# A Minibinder Against a Bacterial DUF1931 Family Protein

The binder covered a surface of this bacterial DUF1931 family protein formed by a helix, the proline-rich loop after it and the start of the next helix. The target's first residue and a glutamate from another loop lay at the margins. The site offered small hydrophobic patches, exposed backbone and acidic side chains.

Target sequence: MAVVGASKIEALMRKAAGLDIEKSKVKEITDIVEKKLYDLLLIGERNANYNNREVIWESDIPLTKGFLESMKKFVKLEEEIAIEDVLNFLATMPPLKYPLEAELEKRLPEIVGTLIYILALLIKEIAPGERKPSVEDIQKAGKILDLTM

Starting binder, 82 residues: DPKISEAELKKQFKIYLAAADKVLAAVKAAGNDEAKKKALRKIYVEIWQDFLEVIRRYDQDSPLAKKMALKFYLMQREIYAQ

The two are predicted to dock like this:
């Protein structure tokens, strides 16, 4: 189940970093983003539990200052992600213990878009000058994303 | 292991949804008993998890399966709002 459609991935990668992502490699990108989104929400669940709350707030999610600045840059690209796609993805993942707070849920498209934006920039740094990055470049960018967020 | 049919998915959905509805009713009836509500909410999450395993034996990418899974996602919000 894709959290974002293939055409949106292609558009965002192009707008963010000038990357031409082949259709055969889109799943590699969506898998990284989906896993990272879910892992962030699991951290949010743990933080909500630690604070004796049964609702996950945005403040429970470890969104750094750098992430929030990247979010502003993503928004400027004017590429909207459908909240329906994000919720359909989450609904099929192992359930979180607690529901998401309403404002956090509304921001999920921006969080997903920002993850894609950051991933595009990481790929560009790993393989500068390459318009069509390899699976290995994409996977390396995913590992760096996990190490820094 | 063997895939299930759409008809079997629909049958299982009704069974799991009925169980979830009973949990919701019990949460509403619990009043101010927060310990009982916490236990019931855990049971709800387990019902949802078990139904997702049924979806895996069908086609978790189908629009029908996604719609069914979303019903349980939204119901969690209601159960925790009580």
């Amino acid at each position: 189940m894709a959290v974002v459609g293939a055409s949106k991935i292609e558009a965002l990668m192009r707008k963010a970093a000038g990357l031409d992502i082949e259709k055969s490699k889109v799943k590699e990108i969506t898998d990284i983003v989906e896993k990272k989104l879910y892992d962030l929400l699991l951290i949010g669940e743990r933080n909500a539990n630690y604070n004796n709350r049964e609702v996950i707030w945005e403040s429970d999610i470890p969104l750094t200052k750098g992430f929030l600045e990247s979010m502003k840059k993503f928004v400027k690209l004017e590429e909207e992600i459908a909240i329906e796609d994000v919720l359909n993805f989450l609904a099929t993942m192992p359930p979180l213990k607690y529901p998401l707070e309403a404002e956090l849920e509304k921001r999920l498209p921006e969080i997903v878009g920002t993850l894609i934006y950051i991933l595009a920039l990481l790929i560009k740094e790993i393989a500068p000058g390459e318009r069509k990055p390899s699976v290995e470049d994409i996977q390396k960018a995913g590992k760096i994303l996990d190490l820094t967020m | 292991d063997p895939k299930i049919s759409e008809a079997e998915l629909k049958k299982q959905f009704k069974i799991y949804l009925a169980a979830a509805d009973k949990v919701l009713a019990a949460v509403k009836a619990a009043g101010n008993d927060e310990a009982k509500k916490k236990a019931l909410r855990k049971i709800y999450v387990e019902i949802w998890q078990d139904f997702l395993e049924v979806i895996r034996r069908y086609d978790q990418d189908s629009p029908l399966a996604k719609k069914m899974a979303l019903k349980f996602y939204l119901m969690q919000r209601e159960i925790y709002a009580q």

The binder met this surface mainly with its second and third helices. Each round introduced one or more mutations into the parent sequence, the best design up to that point, and was judged against it. All structures and binding effects described here came from computation, not measurement.

## 1. Leu52→Asn, Leu70→Lys and Tyr73→Leu

With Leu52→Asn, Leu70→Lys and Tyr73→Leu together, predicted affinity was far lower. Binder Leu70 and Tyr73, on the third helix, had both rested against target Leu87 and Ala91. Lys70 left that patch for a salt bridge with target Glu84, while Leu73 stayed but lost the tyrosine's hydrogen bond to target Glu105. Asn52 still touched target Pro95, now with a polar group. Any of the three could have contributed to the decline.

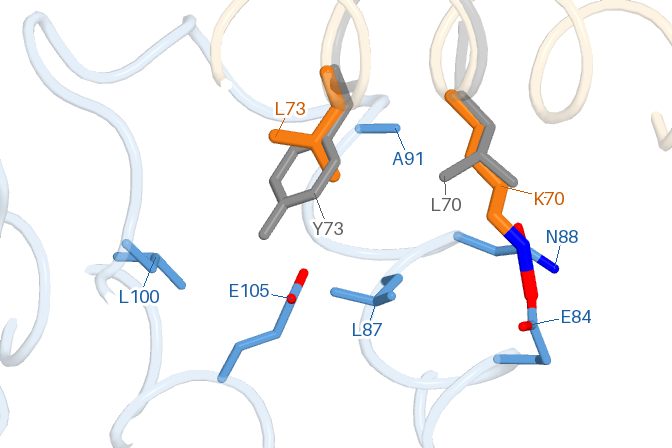
Tyr73→Leu and Leu70→Lys near target Glu84, Leu87, Ala91 and Glu105, with old side chains in gray, new ones in orange and target residues in blue. In every panel, a dashed line is a polar contact in that particular model; the discussion ignores those that don't recur across predictions.

## 2. Gln76→Ser

Gln76→Ser was computed to be strongly unfavorable. From the binder's third helix, the glutamine had hydrogen-bonded to the backbone of target Leu96 and Lys97 and lain against Pro99. The variant could not be placed reliably on the target. Serine was probably too short to reach the loop's backbone.

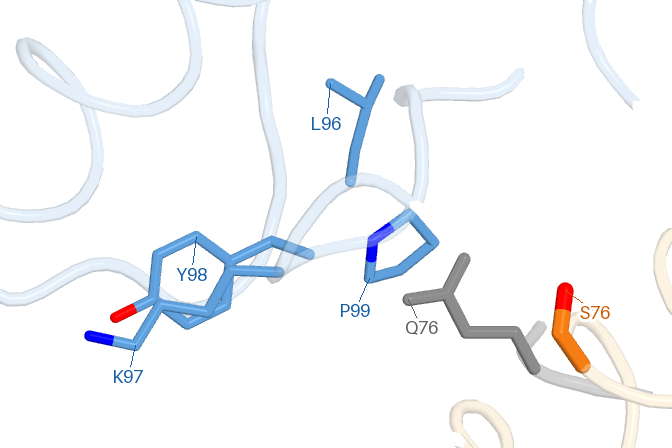
Gln76→Ser beside the target loop from Leu96 to Pro99.

## 3. Lys38→Glu, Asp61→Asn and Tyr73→Lys

Combining Lys38→Glu, Asp61→Asn and Tyr73→Lys lowered predicted affinity sharply, and the binding geometry became uncertain. Binder Lys38 and Asp61 had only grazed target Glu54 and Met1, respectively, whereas Tyr73 had been extensively engaged. Losing its ring was a plausible cause, as was placing an acid near target Glu54, but these effects were not separated.

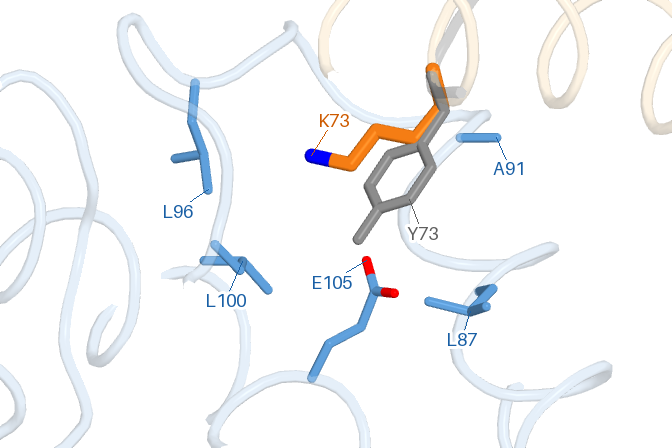
Tyr73→Lys near target Leu87, Ala91 and Glu105.

## 4. Asp61→His, Arg77→Val and Tyr80→Met

Asp61→His, Arg77→Val and Tyr80→Met were jointly computed to be very unfavorable, and no dependable complex emerged. Binder Arg77 had formed a salt bridge with target Glu105. Binder Tyr80 had contacted target Glu54, Tyr98 and Pro99 and hydrogen-bonded to the Lys97 backbone. Valine lacks the charge and methionine the hydroxyl for such polar interactions, though no single mutation could be blamed.

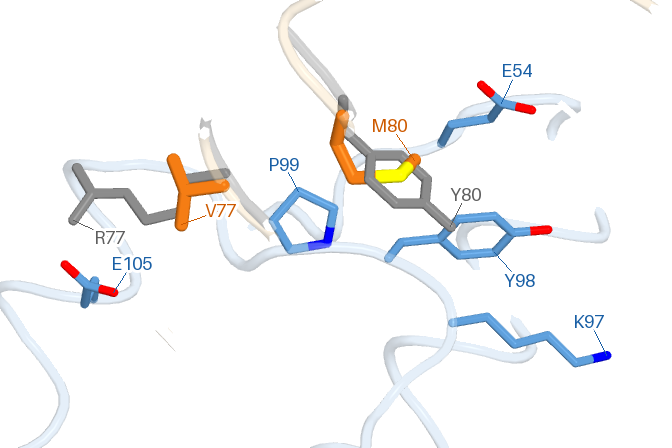
Tyr80→Met and Arg77→Val near target Glu54, Lys97, Tyr98, Pro99 and Glu105.

## 5. Lys38→Ala

Predicted affinity was lower with Lys38→Ala. Both residues, on the binder's second helix, made only marginal contact with target Glu54, so the contacts did not explain the loss. A larger polar side chain may have complemented the nearby acid in a way that a methyl group could not.

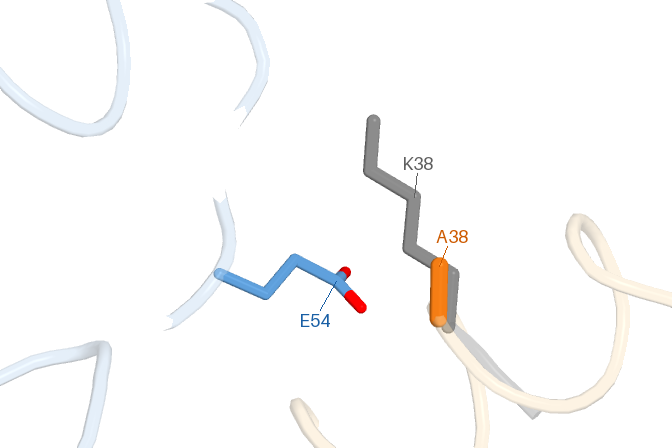
Lys38→Ala near target Glu54.

## 6. Leu52→Ile, Gln60→Ala and Gln76→Asp

The set Leu52→Ile, Gln60→Ala and Gln76→Asp gave much lower predicted affinity. Binder residue 52 moved from target Pro95 to Thr92, and loop residue 60 had no lasting contact in either form. Asp76 lost the glutamine's hold on the target loop, echoing round 2. Contacts also rearranged nearby: binder Lys38 replaced Arg41 in the salt bridge to target Glu54, and Tyr80 lost its contacts with target Lys97 and Tyr98.

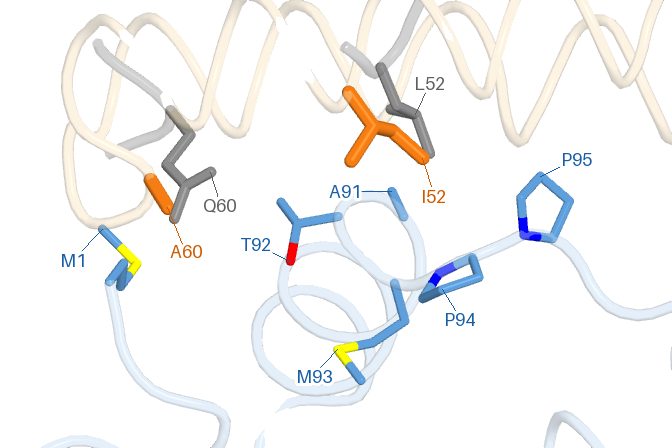
Leu52→Ile and Gln60→Ala near target Met1 and the stretch from Ala91 to Pro95.

## 7. Lys38→Arg

Lys38→Arg left predicted affinity essentially unchanged. Arginine, like lysine, only brushed target Glu54. One long, positively charged side chain apparently served as well as the other, and the parent sequence was retained.

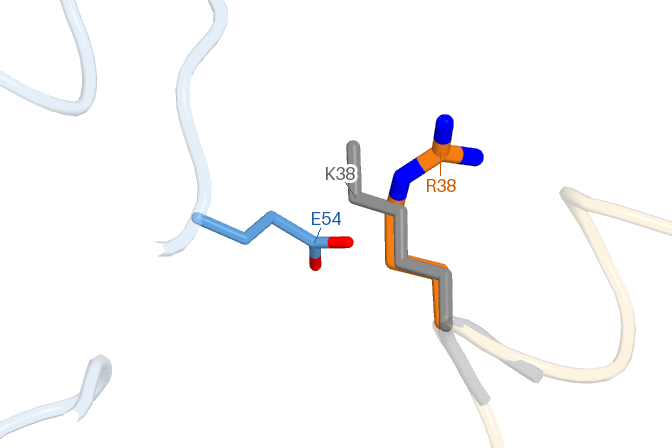
Lys38→Arg near target Glu54.

## 8. Leu74→Tyr

Leu74→Tyr raised predicted affinity and was carried forward. The leucine, on the binder's third helix, had made no consistent contact with the target, while the tyrosine just reached target Leu87. The larger ring may have extended the hydrophobic cover provided by binder Leu70 and Tyr73, although so light a contact hardly accounted for the gain.

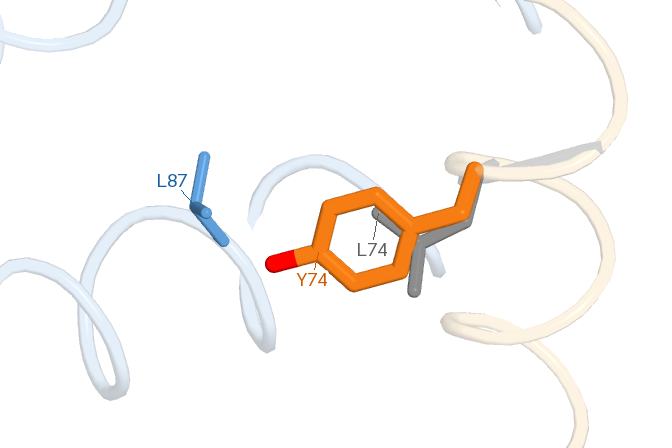
Leu74→Tyr near target Leu87.

## 9. Trp48→Phe, Ala69→Val and Tyr80→Thr

Together, Trp48→Phe, Ala69→Val and Tyr80→Thr were computed to be highly unfavorable. The binder shifted on the target. Phe48 kept the tryptophan's contact with target Ala91 but not Pro95, Val69 met target Met1 instead of Ala91, and Thr80 retained only target Pro99. Binder Arg41 also lost its salt bridge, and Leu52 its packing. Two smaller side chains and one bulkier one may have spoiled the fit collectively.

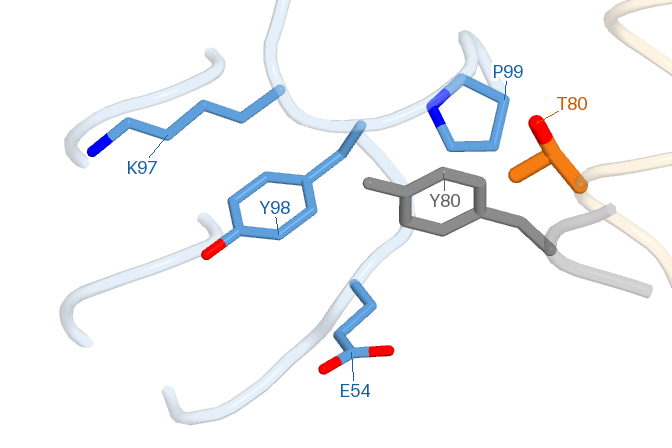
Tyr80→Thr near target Glu54, Lys97, Tyr98 and Pro99.

## 10. Asp61→Ser

Asp61→Ser was computed to be about neutral and was not kept. This binder loop position skimmed target Met1 with either residue, suggesting that its negative charge contributed little.

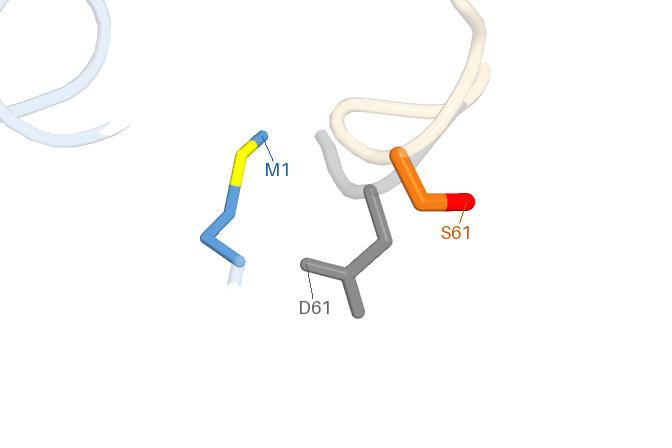
Asp61→Ser near target Met1.

## 11. Gln76→Leu

Predicted affinity fell steeply with Gln76→Leu. Leucine preserved the packing against target Pro99, but its hydrocarbon side chain could not hydrogen-bond to the backbone of Leu96 or Lys97. A new contact between binder Tyr80 and target Lys97 did not compensate. Filling the space was evidently insufficient.

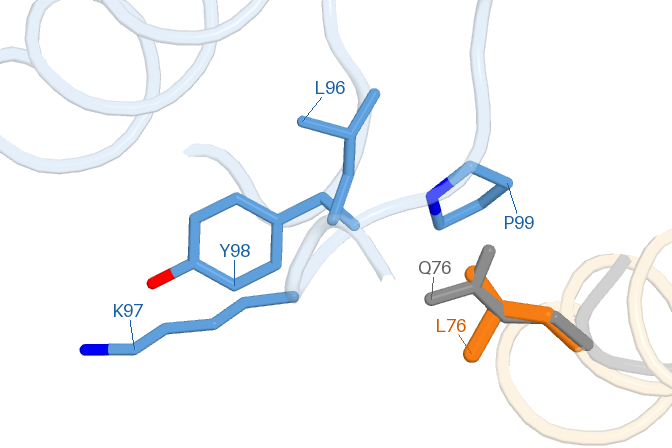
Gln76→Leu beside target Leu96, Lys97, Tyr98 and Pro99.

## 12. Tyr80→Pro

Tyr80→Pro was computed to be unfavorable. The tyrosine's packing and backbone hydrogen bond along the target loop disappeared, leaving only a faint contact with target Glu54. Proline offered neither the ring's reach nor its hydroxyl, and may also have disturbed the end of the binder's third helix.

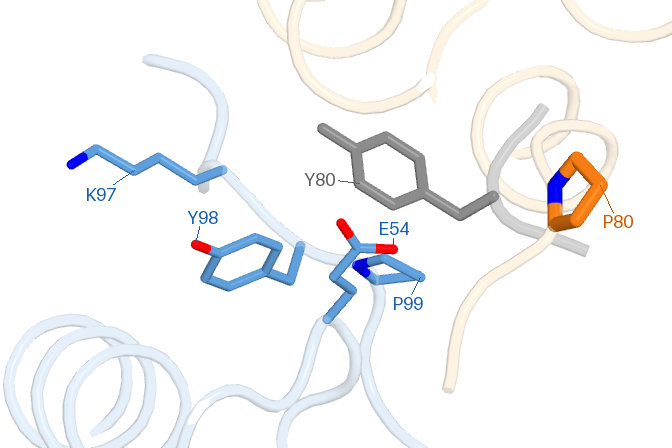
Tyr80→Pro near target Glu54, Lys97, Tyr98 and Pro99.

## 13. Lys38→His

With Lys38→His, predicted affinity stayed about level, and the parent sequence stood. Histidine formed a hydrogen bond to target Glu54, which lysine had scarcely touched. At the edge of an interface, such a bond competes with water, which may explain why it brought no net gain.

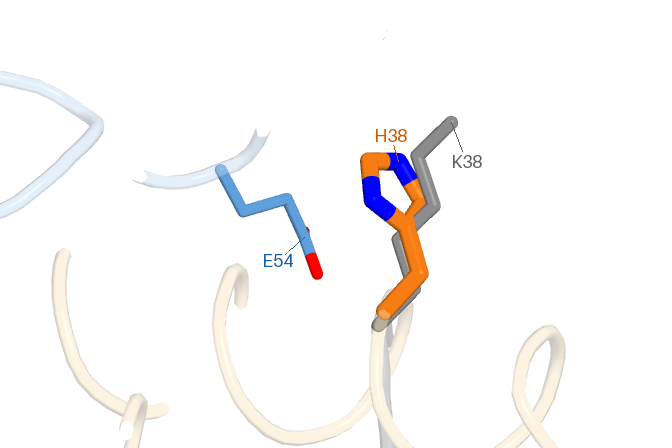
Lys38→His near target Glu54.

## 14. Gln76→Glu

Gln76→Glu gave far lower predicted affinity, and the variant had no trustworthy placement on the target. Glutamate nearly matches glutamine in shape, but it is charged and lacks the amide's hydrogen-bond donor. It would probably have been a poor partner for the backbone carbonyls of the target loop.

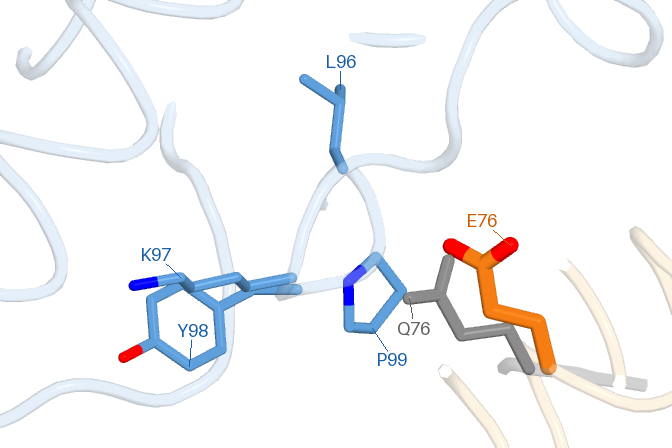
Gln76→Glu, with the variant laid onto the earlier design's pose, beside target Leu96 to Pro99.

## 15. Gln76→Lys

The computed effect of Gln76→Lys was severely unfavorable. Lysine did hydrogen-bond to the target backbone, but at Leu96 and Tyr98 rather than Leu96 and Lys97, and it lay against Tyr98 instead of Pro99. Binder Tyr80 also lost contact with target Glu54. Taken with the other replacements, this suggested that the site needed a neutral amide of glutamine's length, and that a donor alone was not enough.

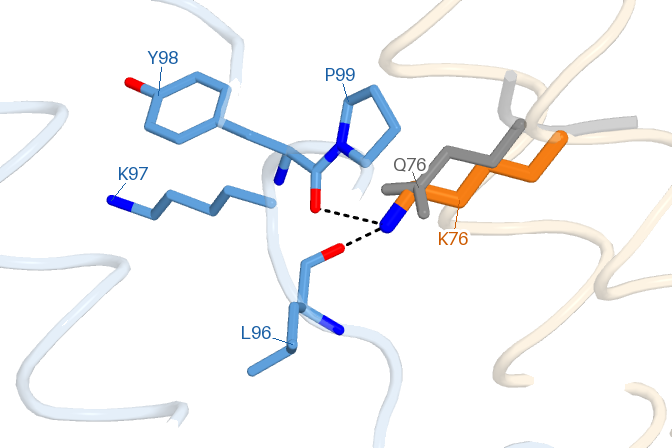
Gln76→Lys beside target Leu96, Lys97, Tyr98 and Pro99.

## 16. Trp48→Tyr

Trp48→Tyr gave higher predicted affinity and joined Tyr74 in the parent sequence. On the binder's second helix, the tryptophan had rested on target Ala91 and Pro95. Tyrosine kept an aromatic ring against the proline and added a hydrogen bond to the Ala91 backbone, a likely source of the gain. Elsewhere, binder Tyr73 gained contact with target Leu90, while Gln76 lost its packing on target Pro99.

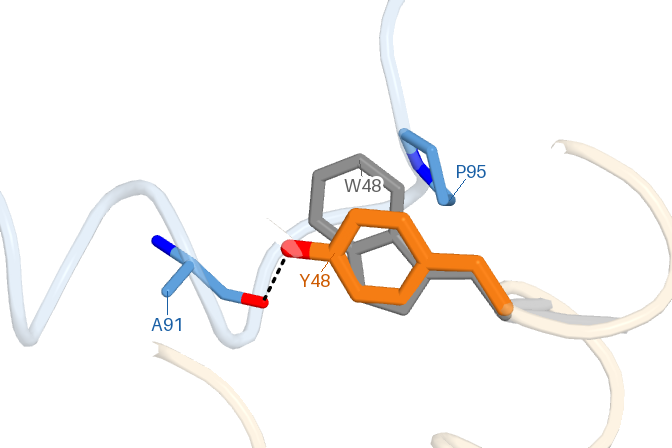
Trp48→Tyr near target Ala91 and Pro95.

## 17. Asp61→Asn

Asp61→Asn made no appreciable difference to predicted affinity and was not adopted. By this stage binder Asp61 hydrogen-bonded to the backbone of target Met1, and asparagine did the same. Although the background differed, this suggested that the other two mutations had driven the loss in round 3.

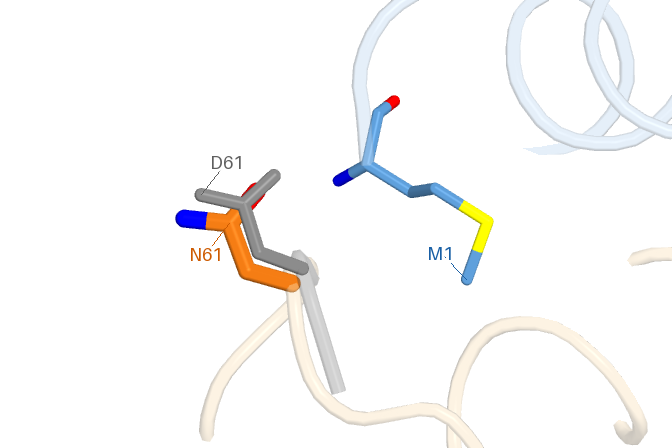
Asp61→Asn near target Met1.

## 18. Lys38→Arg, Val54→Ala and Lys66→Val

The combination of Lys38→Arg, Val54→Ala and Lys66→Val was computed to be favorable, and all three were kept. Binder Arg38 now lay against target Glu54, while binder residue 54 remained without a stable contact. Val66, on the third helix, preserved the lysine's packing against target Met1 and Asn88 but gave up its hydrogen bond to the Met1 backbone. Binder Tyr73 also lost target Leu90, and Gln76 its bond to target Lys97.

The contacts did not readily explain the gain. Arg38 alone had been neutral in an earlier background, hinting at the other two mutations, but neither was tested separately.

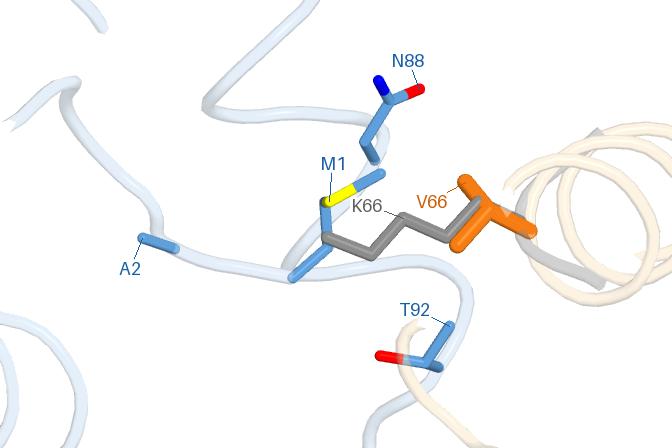
Lys66→Val near target Met1, Ala2, Asn88 and Thr92.

## The best design

The best design came from round 18 and carried Lys38→Arg, Trp48→Tyr, Val54→Ala, Lys66→Val and Leu74→Tyr. Its predicted affinity was far higher than that of the starting binder, and its interface was modelled with confidence.

Final sequence: DPKISEAELKKQFKIYLAAADKVLAAVKAAGNDEAKKRALRKIYVEIYQDFLEAIRRYDQDSPLAVKMALKFYYMQREIYAQ

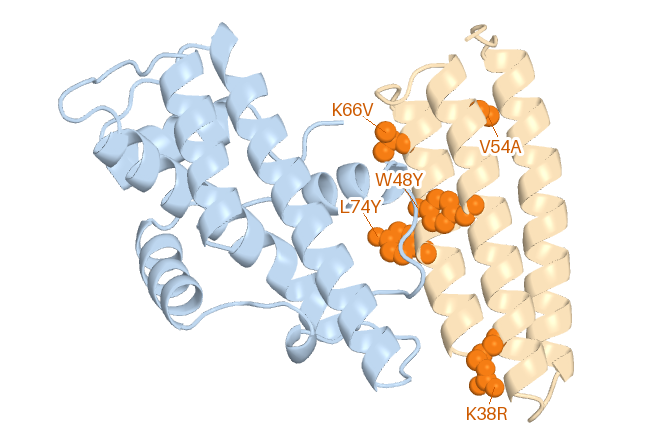
The whole final complex, with the target in pale blue, the binder in pale orange and side chains that differ from the start as orange spheres.

## What the target wanted from a binder

The predictions favored precise pairing with the target's exposed backbone. Binder position 76 needed glutamine to engage the loop at target Leu96, and shorter, hydrophobic and charged replacements all fared much worse. Tyrosine suited binder positions 48 and 80, where each ring packed against a target proline and each residue hydrogen-bonded to the backbone.

Over target Leu87 and Ala91, the favored designs kept a hydrophobic face of binder Ala69, Leu70 and Tyr73, with tyrosine preferred to leucine at 74. Binder Leu52 covered target Thr92 and Pro95, while Arg41 and Arg77 paired with target Glu54 and Glu105. Support for Ala69, Leu70, Tyr73, Leu52 and Arg77 came only from contacts and combined mutations, and Arg41 was never varied.

The margins were more tolerant. Binder position 38 accepted lysine, arginine or histidine, though not alanine, and position 61 accepted aspartate, serine or asparagine. Valine at 66 was compatible with the best predicted affinity. Above all, the predictions argued against replacing Gln76, stripping aromatic rings from the interface, or assuming that an extra polar contact would strengthen binding.